The target is a C-type cytochrome from a Chloroflexota bacterium, possibly one domain of it: MLSATAKWGFALILVLLLTGCADWSEFSRRVENPYPGDVAVVARGNTLYVAQGCAVCHGEKGAGNGPEAARLPVPPPDFTNRERMITRSDPDLFWAIVRGRERGQMPAYAEKLSENEIWDLVNYLRSLYQ

The starting binder is a nanobody, numbered sequentially along its chain: QVQLQESGGGLVQAGGSLRLSCAASEHTYKLIFAGWFRQAPGKEREFVAAILAGGGSTYYADSVKGRFTISRDNAKRTQYLQMSSLKPEDTAVYYCAAEYLVTTGGRTEIKDYWGQGTQVTVSS

The predicted pose of the binder on its target:
Amino acid sequence: MLSATAKWGFALILVLLLTGCADWSEFSRRVENPYPGDVAVVARGNTLYVAQGCAVCHGEKGAGNGPEAARLPVPPPDFTNRERMITRSDPDLFWAIVRGRERGQMPAYAEKLSENEIWDLVNYLRSLYQ
Amino acid sequence: QVQLQESGGGLVQAGGSLRLSCAASEHTYKLIFAGWFRQAPGKEREFVAAILAGGGSTYYADSVKGRFTISRDNAKRTQYLQMSSLKPEDTAVYYCAAEYLVTTGGRTEIKDYWGQGTQVTVSS
């Protein structure tokens, strides 16, 4: 009887669910670009950009003008626009590739690409406005 | 629907070790990352550690770096937090958490899931 009542922690579970707005932002901001601007990393990122089909929406030169861009509900960003790109942090770009963008119909790459490959892409994107 | 269940909490003396486990119920969702948070009395819940699904890269709060190790067994849908060199300041309720790509009815969303918490008490 007492051991069965000890498992009635289900009520505590319901209380915890009501308080459960955790903030991943501390973790999210701590990811660091390991080799910013490295030439070999940029070259790998270019290869991945092509192989993953990013150009279909973002364009071959990252200008947001790929053949499928007009079908998207939100225009793909123009990675050649320095002014826009310098206001975005490396973690912001990283997590956009990891999670994708549901409303922009950009797929998540969390399971397709390694962390390092995603950083290769981030460095390539940054090269496009240089 | 994913349910996360922590185990392995308890009382330990300073300098000691504990290993926390967090098992996820059966599901078909795809993991983005898994992690641990903690909440000490009177404090906000804070990040402790995370592990990414794709490459297994790990991240730690500064206060635990070098003392705690996160790991994951994907086949068992279980993440672990190995805690060593424990300090009284590590006393908290520890929560496991995970972020998934969740597909229902042809729609895919990103959702966070949380365990109920397990108490860790470090005595001096």

Every structure here, and every gain, loss or lack of change, is a computational estimate rather than a measurement.

What happens when the binder takes I32→L and D112→Y together? I32, in CDR1, rests against target A110, and D112, in CDR3, hydrogen-bonds to target W24. Predicted affinity decreases sharply, and no reliable bound arrangement emerges. A bulky tyrosine may not fit where aspartate made its bond, but this trial cannot separate the two replacements.

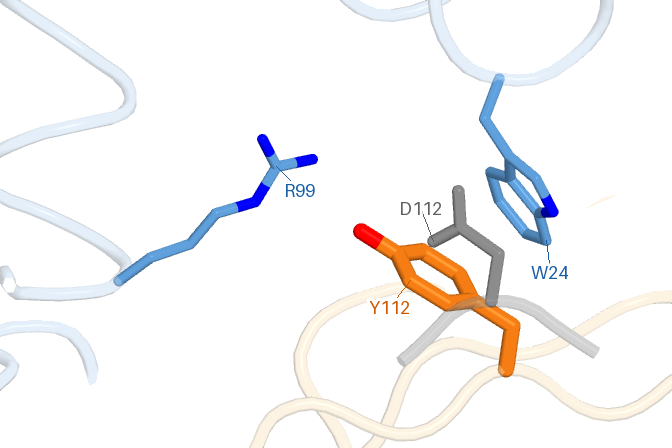
D112→Y near target W24 and R99, with the old side chain in gray, the new one in orange and target residues in blue. Dashes in these pictures mark polar contacts in a single prediction; the discussion ignores those that don't recur across predictions.

How does F33→E fare in CDR1, where phenylalanine lies against the target's W24, F27 and W95? It is predicted to be strongly deleterious. The binder cannot be placed with any certainty, probably because burying a charge among aromatic rings costs hydration and offers little in return.

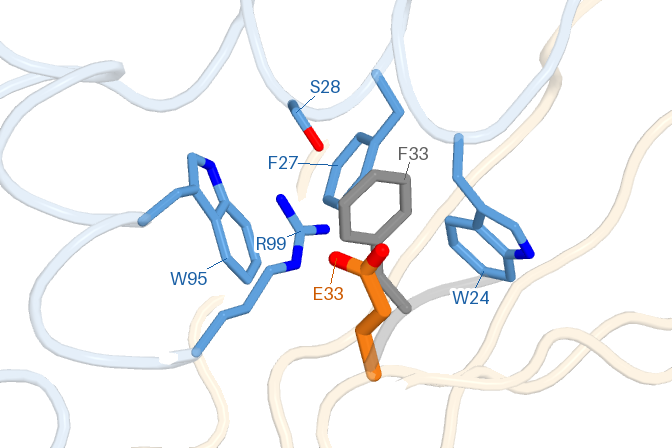
F33→E with target W24, F27, S28, W95 and R99.

Does L31→I matter, given that this CDR1 leucine hydrogen-bonds to target E111 through its backbone? The replacement is predicted to be neutral. Isoleucine keeps no consistent contact with the target, which suggests that the bond contributes little.

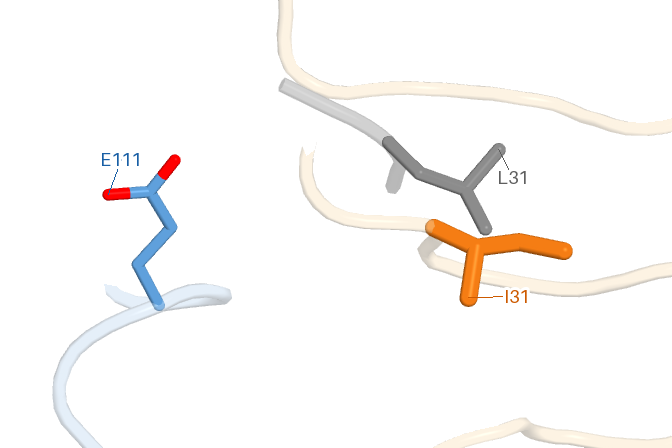
L31→I beside target E111.

What does Y59→V do in CDR2? The tyrosine touches target F27 and V31 and hydrogen-bonds to target E115. Predicted affinity increases greatly, and this design becomes the running best. Valine sits against target F27 and R30. Elsewhere, binder A50 reaches target W24, binder L52 reaches target F27, and the backbone of binder G54 bonds to target E115. The smaller side chain seems to let CDR2 settle more closely onto the aromatic patch.

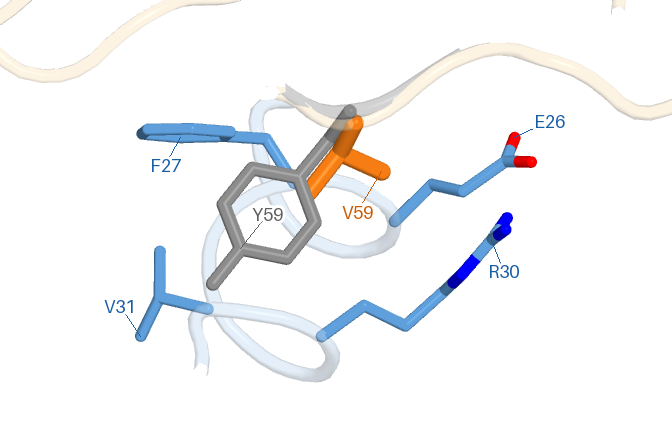
Y59→V with target E26, F27, R30 and V31, the old binder superimposed on the new pose.

What comes of pairing A34→S in CDR1 with T104→R in CDR3? A34 only grazes target W24, and T104 has no lasting partner on the target. The pair is predicted to be beneficial, so both replacements join the running best. Serine still just brushes target W24, arginine finds no stable partner, and binder F37 loses touch with target A22. These contacts do not explain the gain, and neither replacement can be credited alone.

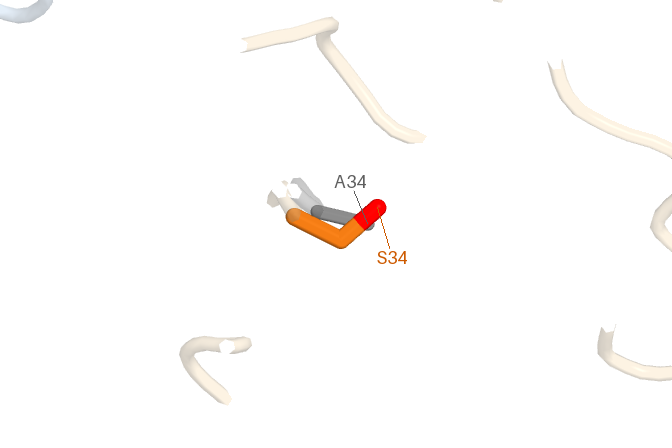
A34→S, with no target residue near enough to be drawn.

How does the design respond to S57→G? This CDR2 serine now touches target V31 and hydrogen-bonds to the backbone of target E32. Predicted affinity stays about the same, and the running best keeps serine. Glycine merely skims target F27 and V31, so the serine's contacts appear dispensable.

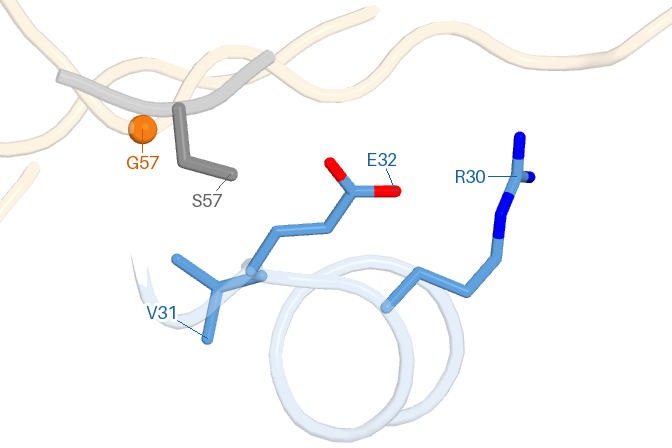
S57→G with target R30, V31 and E32.

What follows from K30→E, at a CDR1 lysine that lightly brushes target A110 and E111? The replacement is predicted to weaken binding greatly. The new glutamate presses against target E111, and binder S57 loses its hold on target V31 and E32. Repulsion between the two negative charges is the likely cause: even a glancing position can be sensitive to charge.

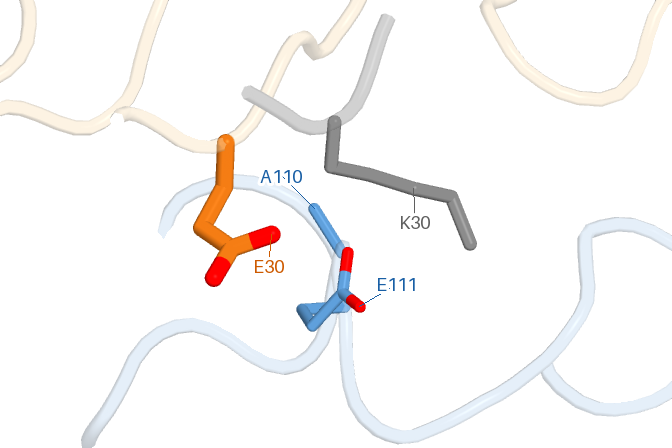
K30→E beside target A110 and E111.

What is the effect of A97→M, at the base of CDR3, where alanine meets target W24? Predicted affinity decreases steeply. Methionine still touches that tryptophan, but binder F47 and A50 no longer do. The longer side chain probably crowds the space that holds the ring, pushing it away from its other partners.

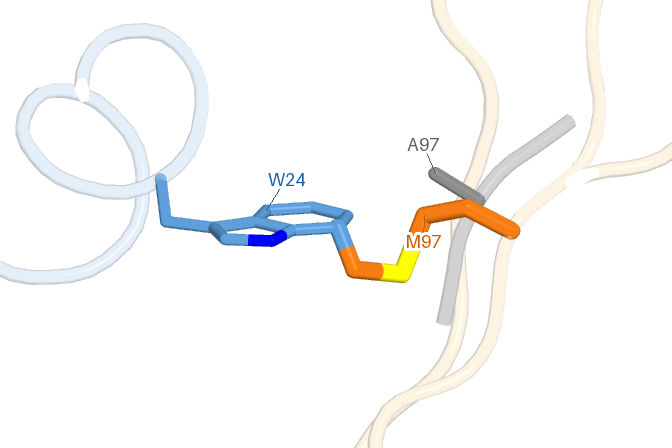
A97→M against target W24.

And F33→I, again replacing the binder ring that meets target W24, F27 and W95? This is predicted to be deleterious. Isoleucine touches the same residues, though binder F47 loses target W24 and binder S57 loses target V31 and E32. A hydrophobic side chain preserves the pose where glutamate did not, but presumably fills the site less well than a flat aromatic ring.

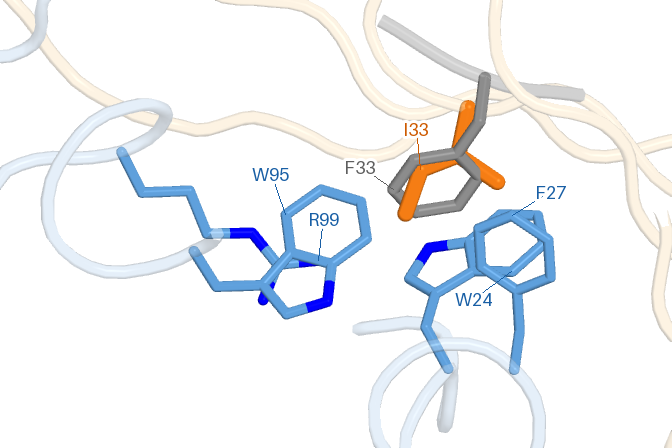
F33→I with target W24, F27, W95 and R99.

What does D112→I do, at the CDR3 aspartate that hydrogen-bonds to target W24? It is predicted to weaken binding. Isoleucine lies against the tryptophan but cannot form the bond, and binder F47 and A50 lose contact with that ring. Taken with the earlier tyrosine trial, this suggests that a small polar acceptor helps position target W24.

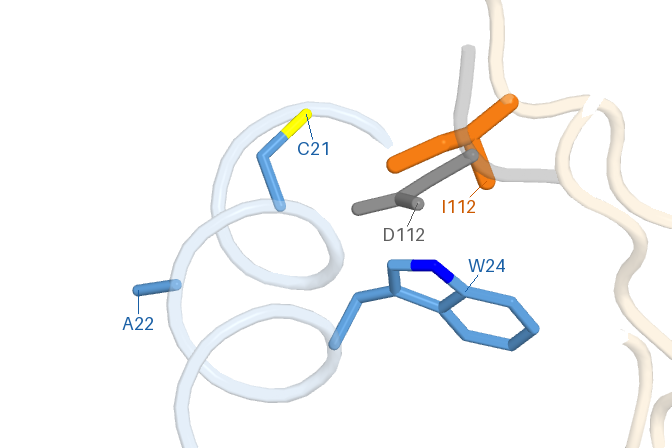
D112→I with target C21, A22 and W24.

Does V59→I change things in CDR2, where valine rests on target F27 and R30? The effect is predicted to be neutral, and valine stays. Isoleucine keeps the same partners, while binder L101 picks up target A108. The site apparently accepts either compact, branched side chain.

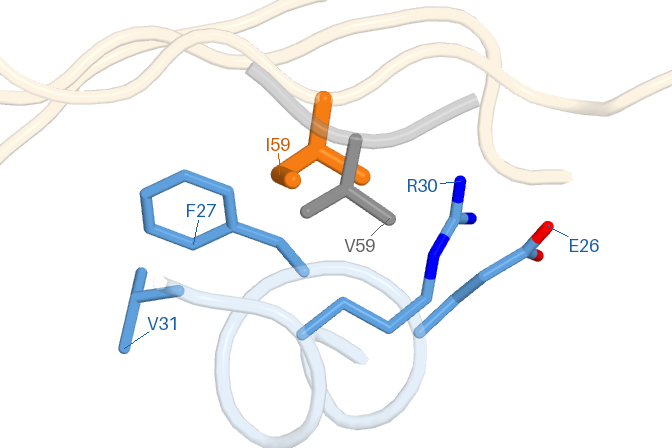
V59→I with target E26, F27, R30 and V31.

What about L101→P in CDR3, where leucine leans on target A110 and E111? Here the replacement is predicted to be highly deleterious. Proline touches the same residues, while binder S57 parts from target V31 and E32. The local contacts say little about why; proline's rigid ring and missing backbone NH may distort the loop.

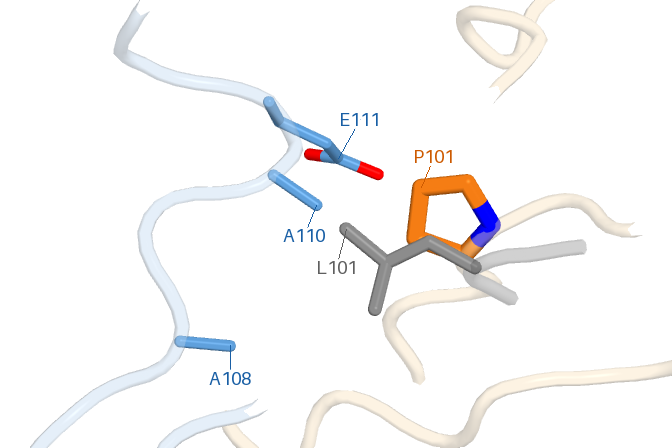
L101→P with target A108, A110 and E111.

How do A50→L and E99→D work out together? A50, in CDR2, touches target W24 and F27, and E99, in CDR3, forms a salt bridge with target R99. Predicted affinity decreases by a wide margin. Leucine adds a contact with target S28, but binder F33 loses target F27 and binder F47 loses target W24. The shorter aspartate touches target W24 and makes no salt bridge. Crowding, the lost charge pair or both could be responsible.

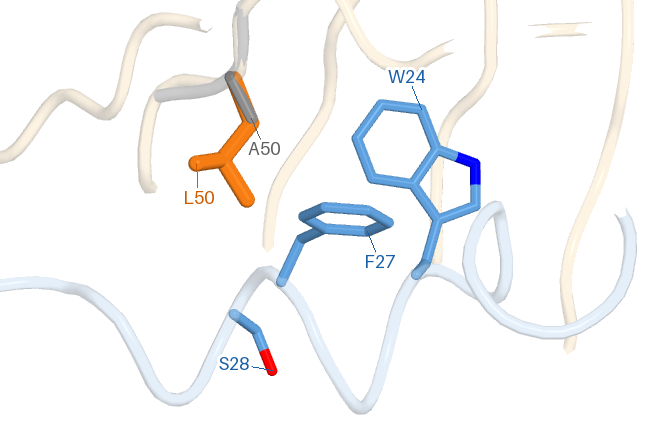
A50→L with target W24, F27 and S28, the old binder superimposed on the new pose.

What results from F33→M with A53→P? F33 contacts target W24, F27 and W95, while A53, in CDR2, is only just in reach of target E115. The combination is predicted to weaken binding. Methionine retains the aromatic partners, proline makes no consistent contact, and binder F47 again loses target W24. This fits a preference for phenylalanine at binder position 33, although proline may share the blame.

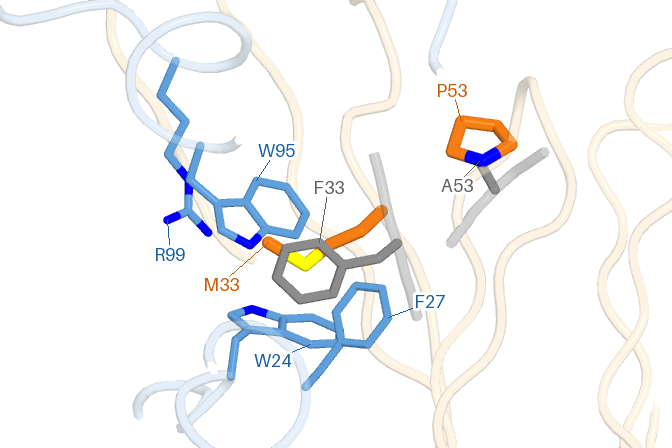
F33→M and A53→P with target W24, F27, W95 and R99.

How does S34→F play out, at a CDR1 serine that hardly touches target W24? Predicted affinity decreases. Phenylalanine finds no steady partner on the target, and the backbone bond to target E115 shifts from binder G54 to binder S57. This position usually faces into the nanobody core, so the large ring may disturb the neighboring loops from within.

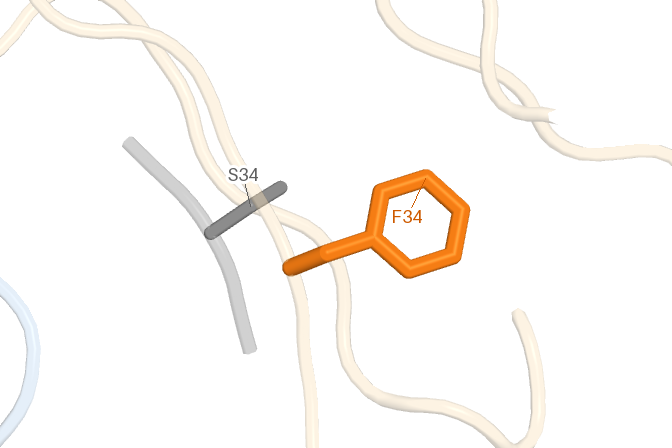
S34→F, with no target residue near enough to be drawn.

What does I32→L do by itself, now that this CDR1 isoleucine rests on target V98? It is predicted to strengthen binding and enters the running best. Leucine stays on target V98, while binder F37 regains target A22 and binder L101 reaches target A108. Its different branching may seat the binder more comfortably. This points to D112→Y as the problem in the first trial, though the surrounding design has changed since then.

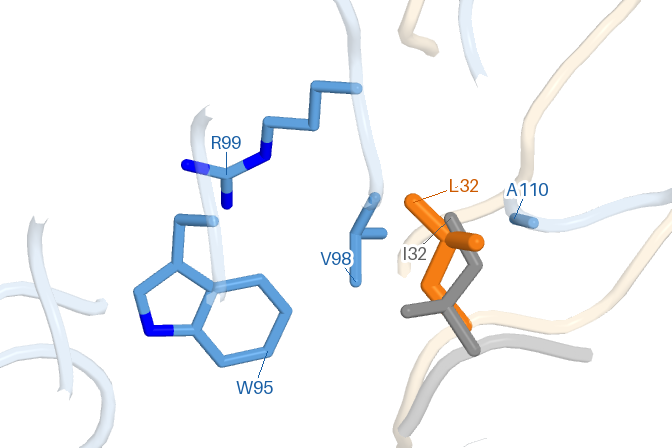
I32→L with target W95, V98, R99 and A110.

The best design overall carries I32→L, A34→S, Y59→V and T104→R. Its predicted affinity is far above the starting binder's, and its interface is modelled with confidence: QVQLQESGGGLVQAGGSLRLSCAASEHTYKLLFSGWFRQAPGKEREFVAAILAGGGSTVYADSVKGRFTISRDNAKRTQYLQMSSLKPEDTAVYYCAAEYLVTRGGRTEIKDYWGQGTQVTVSS

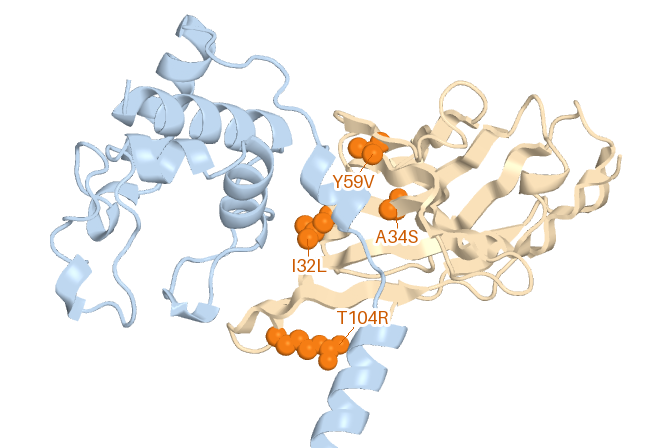
The whole final complex, with the target in pale blue, the binder in pale orange and side chains that differ from the start as orange spheres.

The predictions favor a binder that fits closely around the target's aromatic W24, F27 and W95. Binder F33 meets all of them, supported by F37, F47 and L52, and does better than the alternatives tried. Small residues at binder positions 97 and probably 50 leave room for the rings. Binder position 59 prefers valine or isoleucine against target F27 and R30, and position 32 prefers leucine against target V98.

Around that core, the favored design keeps binder D112 hydrogen-bonded to target W24, binder E99 paired with target R99 (a pairing never tested alone), and the CDR2 backbone bonded to target E115. Binder positions 31 and 57 tolerate the replacements tried. The predictions argue against negative charge at binder position 33 or at position 30 beside target E111, bulk at 34, 59 or 97, a large hydrophobic side chain at 112, and proline at 101.